Interviewer: What is the target?

Designer: It is a metazoan cullin neddylation domain-containing protein, and the sequence here may be just one domain of it.

Interviewer: And where does the binder sit?

Designer: On a patch formed by a helix, neighbouring strands and their loops, where charged side chains lie beside greasy ones.

Interviewer: This is the target sequence: MRKVFKVEEDRRHEVEAAIVRIMKARKMLSHSELIVESTNQLKARFNPDPMLIKRRIENLIERDYLKRDDQDQKLYHYIT

The starting binder is a nanobody: EVQLVESGGGLVQAGGSLRLSCVASGIALDDYTLAWYRQPPGNERDWVATIYKSRTQYADSVKGRFTVSRDNAKNTLYLQMNSLEPEDTATYYCWDTPHQIWGQGTLVTVSS

The two are predicted to dock like this:
Amino acid sequence: MRKVFKVEEDRRHEVEAAIVRIMKARKMLSHSELIVESTNQLKARFNPDPMLIKRRIENLIERDYLKRDDQDQKLYHYIT
Amino acid sequence: EVQLVESGGGLVQAGGSLRLSCVASGIALDDYTLAWYRQPPGNERDWVATIYKSRTQYADSVKGRFTVSRDNAKNTLYLQMNSLEPEDTATYYCWDTPHQIWGQGTLVTVSS
Repeated sequence: MRKVFKVEEDRRHEVEAAIVRIMKARKMLSHSELIVESTNQLKARFNPDPMLIKRRIENLIERDYLKRDDQDQKLYHYIT
Repeated sequence: EVQLVESGGGLVQAGGSLRLSCVASGIALDDYTLAWYRQPPGNERDWVATIYKSRTQYADSVKGRFTVSRDNAKNTLYLQMNSLEPEDTATYYCWDTPHQIWGQGTLVTVSS
């Protein structure tokens, strides 16, 4: 059980790092495009569940790394 | 097959203007995030501008001087560059996020 939690924690960190790297490079990106690019970058390590990616995006928004567009909730902005 | 082809680069004096084009084939550009990047000689590729639908965002160094736009009927992304400075000298690339592809690039040289 403890080894499973470590694997899940490591995957959360990898997904989060990929999202930040992508958003820093792109500055503005839609949800579907961020899912695609995140999956492409991570697929050599594991196949990320889109819900895992979504939860990490929401966490990054709460921590002010990202924000949603004021008029399109599916569009994200990188906060510099 | 999906391709992006940039054009419109050239030699221009400081203070001048150029309009770059990026023509796409094999895809429709209308609902995708599209971007311009540039690579100054001997440096890393830098972000310039992004467009998604009617939303645009610019690098601070070009804000107010450059305008990104698109013409979906012509399947073309544009970059209007005004008040060009020698520091704008670079190869300019367009980027298509869904297909993860770059164009060939078009060289812009701004002389003082």

How should I read the outcomes?

Designer: Every structure and every effect on binding is computed rather than measured, with outcomes reflecting how a structure prediction model scores the interface. Numbering runs sequentially along each chain, without an antibody scheme.

Interviewer: Take P to G at position 98, in the binder's CDR3. The proline only grazes target E33 and V36.

Designer: The variant is superior by the score and becomes the running best. Glycine just brushes target E33, so contacts don't explain the gain. Removing the rigid ring may let the loop settle more comfortably.

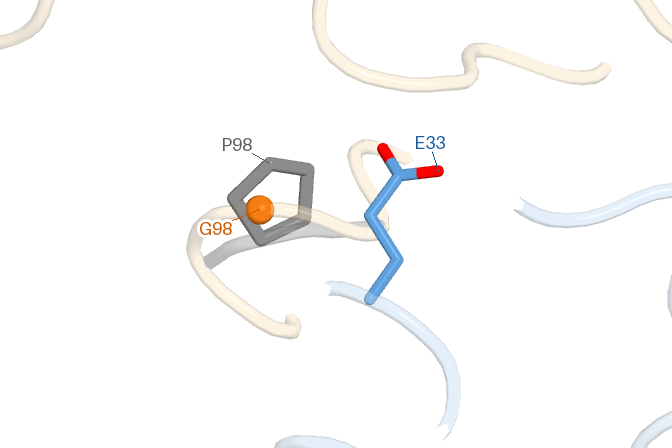
P to G at position 98 near target E33, with the old side chain gray, the new one orange and target residues blue. Here and below, any dashes link polar atoms that lie close in one sampled model; the text counts only contacts that most of the models share.

Interviewer: What about R to H at position 55, in CDR2? The arginine rests on target M28 and forms a salt bridge with D69.

Designer: The score is about level, so arginine stays. Histidine lies against target M28, D69 and L75 and hydrogen-bonds to D69, which may make up for the salt bridge.

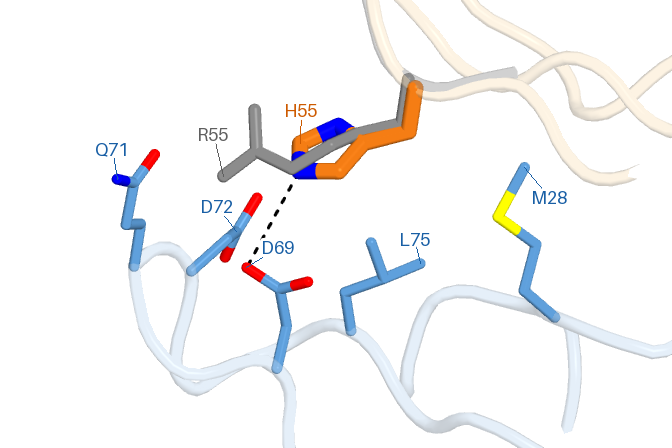
R to H at position 55, with target M28, D69 and L75.

Interviewer: Now Y to F at position 32, R to G at 55 and W to S at 95. The tyrosine skims target E33, the arginine meets M28 and D69, and the tryptophan lies against R26.

Designer: That is far inferior by the score, and is dropped. The binder cannot be placed with confidence. Stripping away two large contacting side chains is a plausible cause, but their effects can't be separated here.

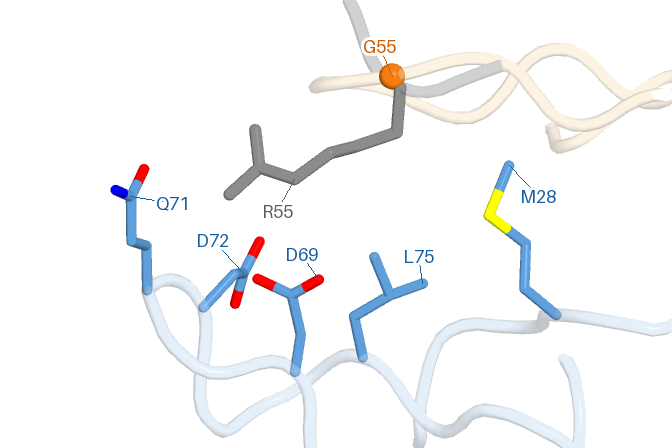
R to G at position 55, laid onto the earlier pose near target M28 and D69.

Interviewer: And R to S at position 55 alone, replacing the arginine that meets target M28 and D69?

Designer: By the score it is inferior, and arginine remains. Serine keeps only target M28. It is probably too short to replace the lost D69 contact with anything else.

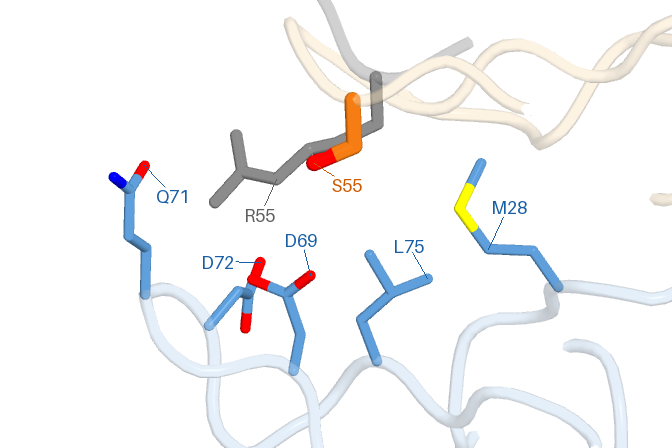
R to S at position 55, with target M28, D69 and L75.

Interviewer: What of G to R at position 98, where glycine brushes target E33?

Designer: Glycine stays, because this variant scores as inferior. Despite the acidic neighbour, arginine finds no lasting partner on the target. The loop may prefer glycine's flexibility.

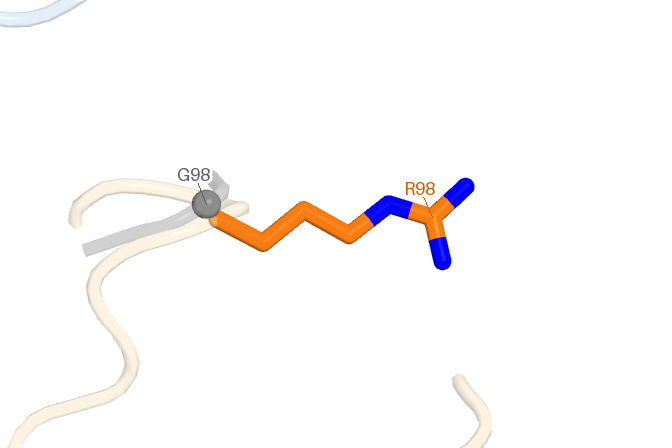
G to R at position 98, with no target residue close enough to draw.

Interviewer: Consider T to P at position 33, T to I at 56 and T to I at 97. Binder T33 touches target L29 and hydrogen-bonds to E33 through both side chain and backbone. T56 grazes target M28, and T97 rests on L29 and E33.

Designer: The combination is far inferior by the score and is discarded. No reliable binding arrangement emerges. Proline lacks both a hydroxyl and a backbone NH, making it a suspect, though the isoleucines may contribute.

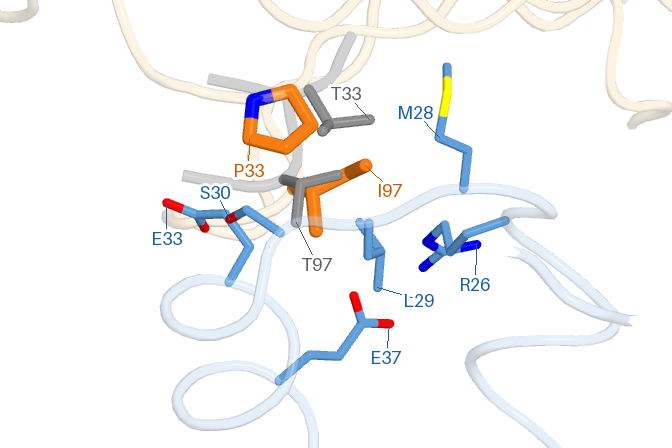
T to I at position 97 and T to P at 33, near target L29 and E33.

Interviewer: How about Y to F at position 32 by itself, in CDR1? The tyrosine skims target E33.

Designer: The score hardly moves, and tyrosine is retained. Phenylalanine makes the same glancing contact, so the hydroxyl seems to matter little.

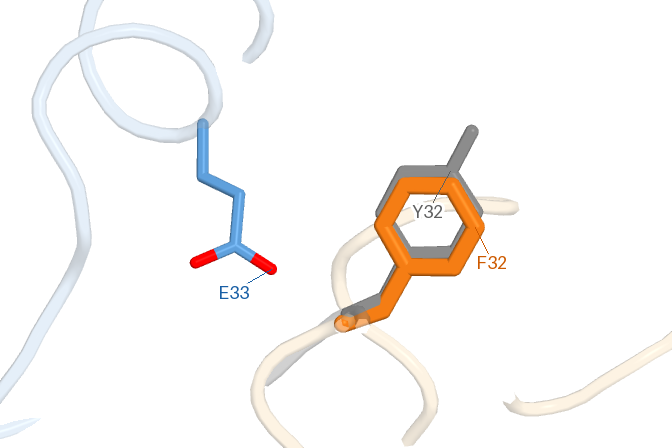
Y to F at position 32, beside target E33.

Interviewer: And I to R at position 51, in CDR2, where isoleucine is in faint contact with target M28?

Designer: It is essentially a tie, so the running best stands. Arginine is just as marginal against target M28, suggesting that this side chain has little role at the interface.

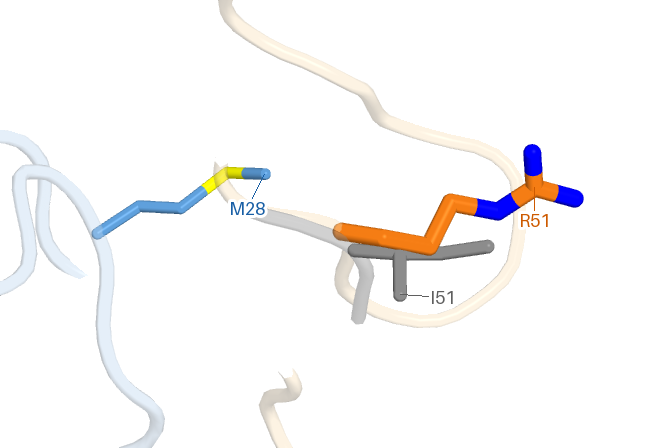
I to R at position 51, beside target M28.

Interviewer: Take T to Q at position 33 alone. The threonine touches target L29 and hydrogen-bonds to E33.

Designer: This one is far inferior by the score, and threonine stays. The model loses confidence in where the binder sits. Glutamine can hydrogen-bond too, but is probably too long for a spot suited to a compact hydroxyl.

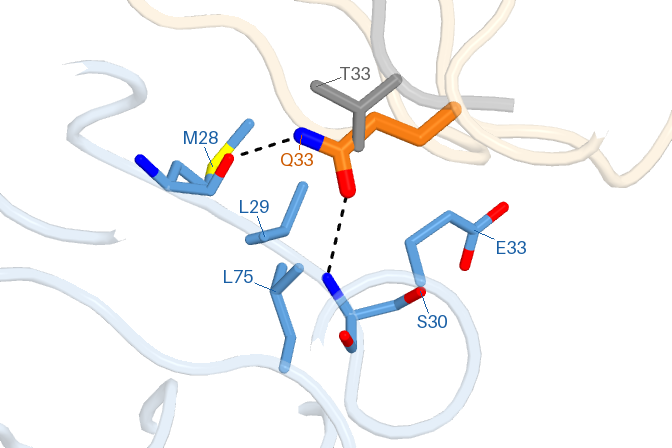
T to Q at position 33, with target M28, L29, S30 and E33.

Interviewer: What happens with H to S at position 99, in CDR3? The histidine has no consistent contact with the target.

Designer: The score rates it superior, making it the running best. Serine doesn't engage the target either, but binder Y32 now rests against target E33. The benefit is presumably indirect, perhaps through loop shape.

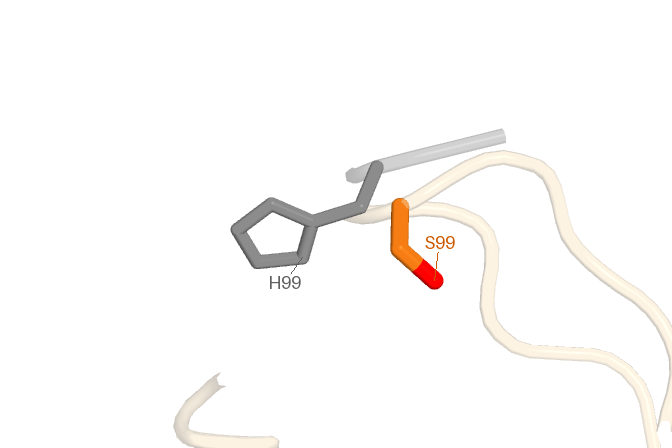
H to S at position 99, with no target residue close enough to draw.

Interviewer: Now T to F at position 50, R to Y at 55 and Q to R at 100. The threonine touches target M28 and hydrogen-bonds to the R26 backbone. The arginine here contacts target M28, L75, D69 and Q71, and the glutamine lies against E37.

Designer: Together they are far inferior by the score, and none is kept. The complex has no trustworthy predicted arrangement. Two new rings could crowd target M28, but no single edit can be blamed.

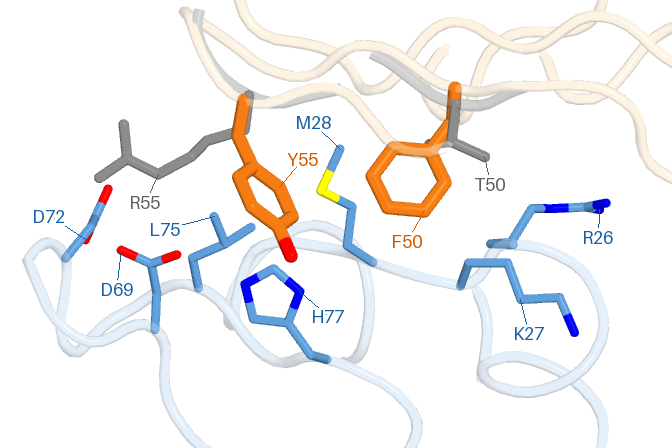
R to Y at position 55 and T to F at 50, laid onto the earlier pose near target R26, M28 and D69.

Interviewer: And T to A at position 97, in CDR3, where threonine rests on target L29 and E33?

Designer: Alanine is superior by the score and joins the running best. It keeps only target E33, but elsewhere binder K53 gains a salt bridge to target D72, binder Q57 meets target M28, and binder Q100 meets target V36. A smaller side chain may let the surfaces seat more closely.

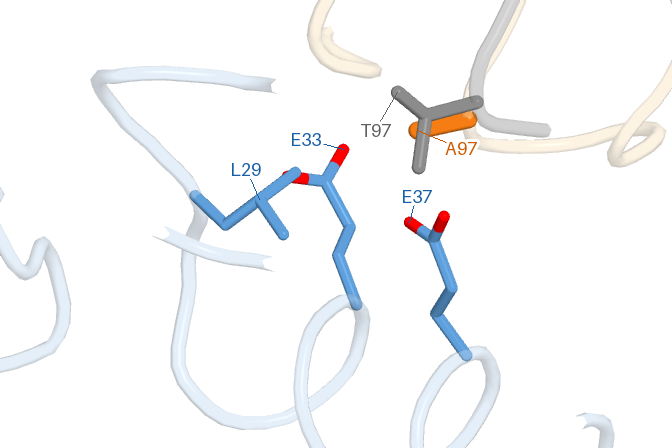
T to A at position 97, with target L29, E33 and E37.

Interviewer: What about Q to V at position 57, in CDR2? The glutamine touches target M28 and hydrogen-bonds to H77.

Designer: There is no real change in score, so glutamine stays. Valine keeps target M28 without the hydrogen bond. Binder R55 gains packing against target D69, while binder Y32 loses it against target E33. The H77 bond appears dispensable here.

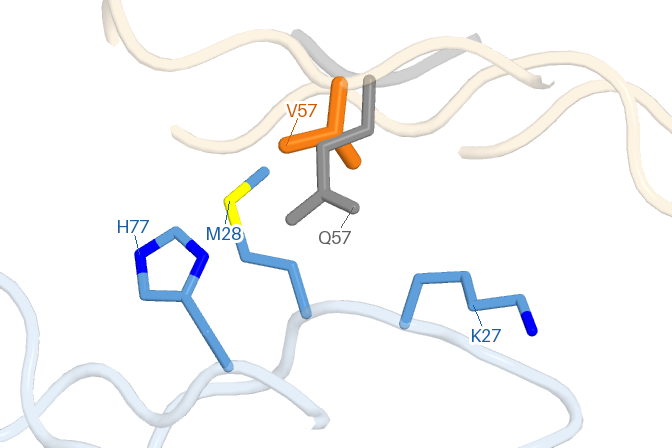
Q to V at position 57, with target K27, M28 and H77.

Interviewer: Consider Y to H at position 32, R to S at 55 and Q to R at 57. The tyrosine rests on target E33, the arginine engages M28, D69 and Q71, and the glutamine meets M28 and H77.

Designer: The score comes out about even, leaving the running best unchanged. Binder H32 only skims target E33, and S55 keeps just M28. Binder R57 lies along target K27 and M28 and hydrogen-bonds to the K27 and Y78 backbones, while binder Y52 gains packing and a hydrogen bond with target D72. These additions may offset serine's losses.

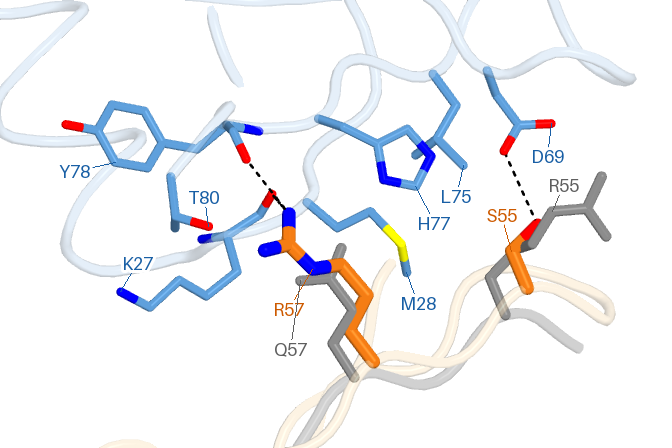
Q to R at position 57 and R to S at 55, with target K27, M28, D69 and Y78.

Interviewer: Suppose it is Y to H at position 32, R to I at 55 and Q to K at 57, replacing those same residues with the same contacts.

Designer: That set is superior by the score, and all three edits enter the running best. Binder H32 skims target E33, I55 nestles against M28 and L75, and K57 hydrogen-bonds to H77. Binder Y52 again picks up target D72. Isoleucine plausibly suits the greasy pair, but the credit belongs to the set.

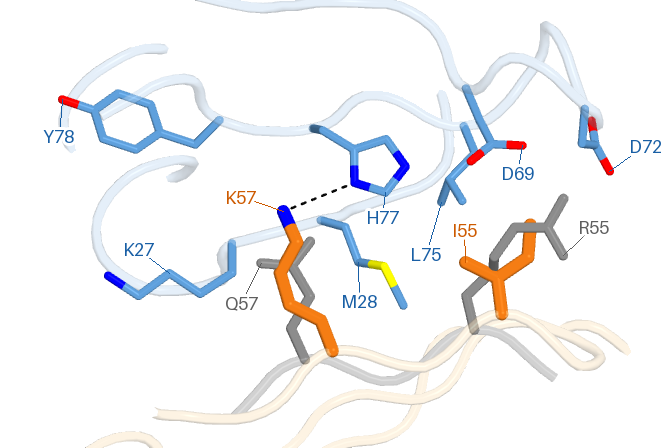
R to I at position 55 and Q to K at 57, with target M28, L75 and H77.

Interviewer: How about T to L at position 56, where threonine grazes target M28?

Designer: The two score about alike, and threonine remains. Leucine also only grazes target M28, so its extra hydrophobic surface seems to go unused.

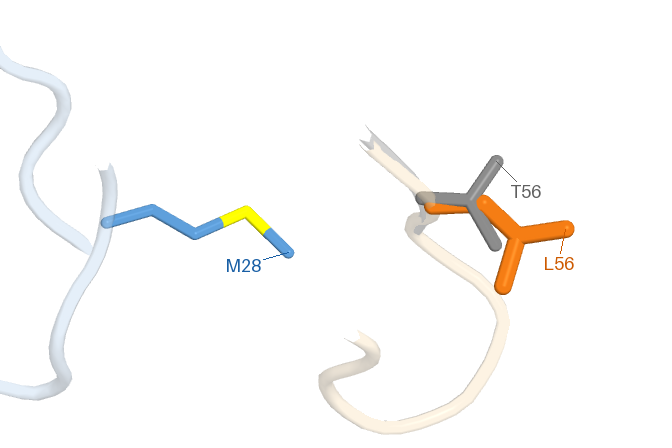
T to L at position 56, beside target M28.

Interviewer: And K to H at position 57? The lysine hydrogen-bonds to target H77.

Designer: Histidine proves far inferior by the score, so lysine stays. The binder's placement becomes uncertain. Since valine was tolerated earlier without that bond, its loss alone is an unconvincing explanation. The rigid ring may fit poorly.

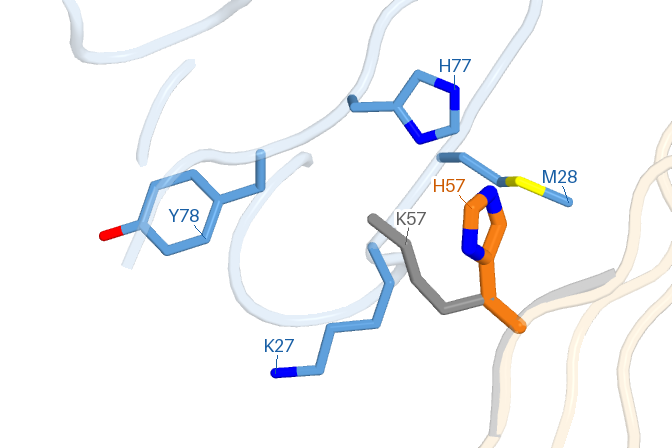
K to H at position 57, laid onto the earlier pose near target M28 and H77.

Interviewer: Take I to S at position 55, where isoleucine sits against target M28 and L75.

Designer: The score marks it inferior, and isoleucine is kept. Serine holds target M28 but loses L75. As with its substitution for arginine, it seems too small to reach a second partner.

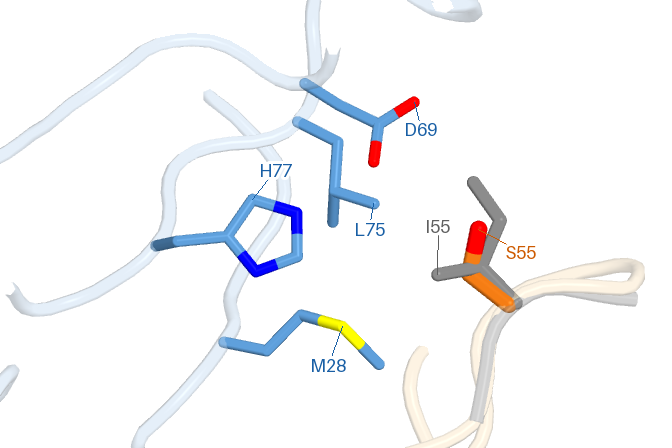
I to S at position 55, with target M28, D69 and L75.

Interviewer: What of D to G at position 31, in CDR1? The aspartate brushes target E33.

Designer: It scores much the same, so aspartate stays. Glycine is equally peripheral, and removing a negative charge near target E33 brings no evident predicted benefit.

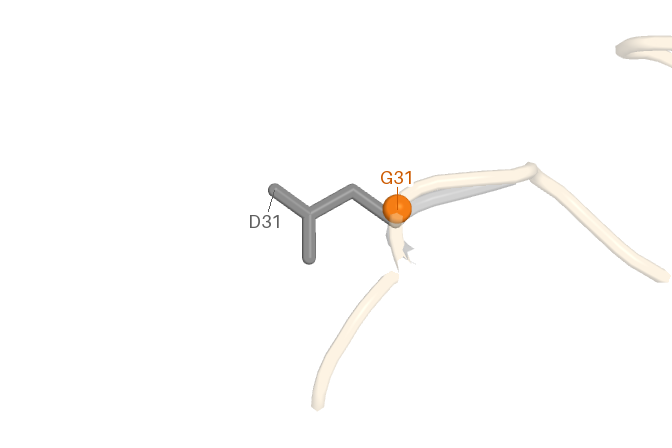
D to G at position 31, with no target residue close enough to draw.

Interviewer: Which design is best overall?

Designer: The one carrying H32, I55, K57, A97, G98 and S99. It is far superior to the start by the score, with a confidently predicted interface. Its sequence is: EVQLVESGGGLVQAGGSLRLSCVASGIALDDHTLAWYRQPPGNERDWVATIYKSITKYADSVKGRFTVSRDNAKNTLYLQMNSLEPEDTATYYCWDAGSQIWGQGTLVTVSS

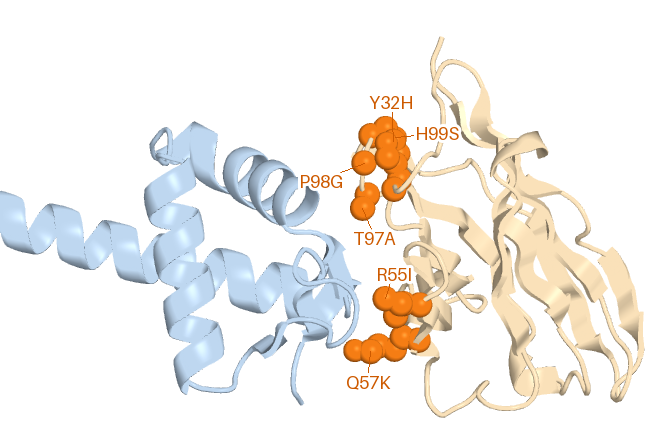
The final complex, with the target pale blue, the binder pale orange and side chains that differ from the start as orange spheres.

Interviewer: So what does this target want from a binder?

Designer: The predictions favor a compact threonine at binder position 33, touching target L29 and hydrogen-bonding to E33. At 55 they favor enough side chain to reach beyond target M28, whether isoleucine to L75 or arginine or histidine to D69. At 57, lysine reaches target H77, though other side chains are tolerated. In CDR3, small residues at 97, 98 and 99 are preferred.

The rest of the modelled interface comes from residues never varied alone. Binder Y37 hydrogen-bonds to target A25 and R26, W95 covers R26, W47 covers K27, and T50 touches M28. Binder Y52 and K53 engage target D72, while Q100 lies against V36 and E37.

The predictions argue against glutamine at binder position 33, serine at 55 without compensating contacts, histidine at 57 and arginine at 98. The single edits at the peripheral positions 31, 32, 51 and 56 make little predicted difference.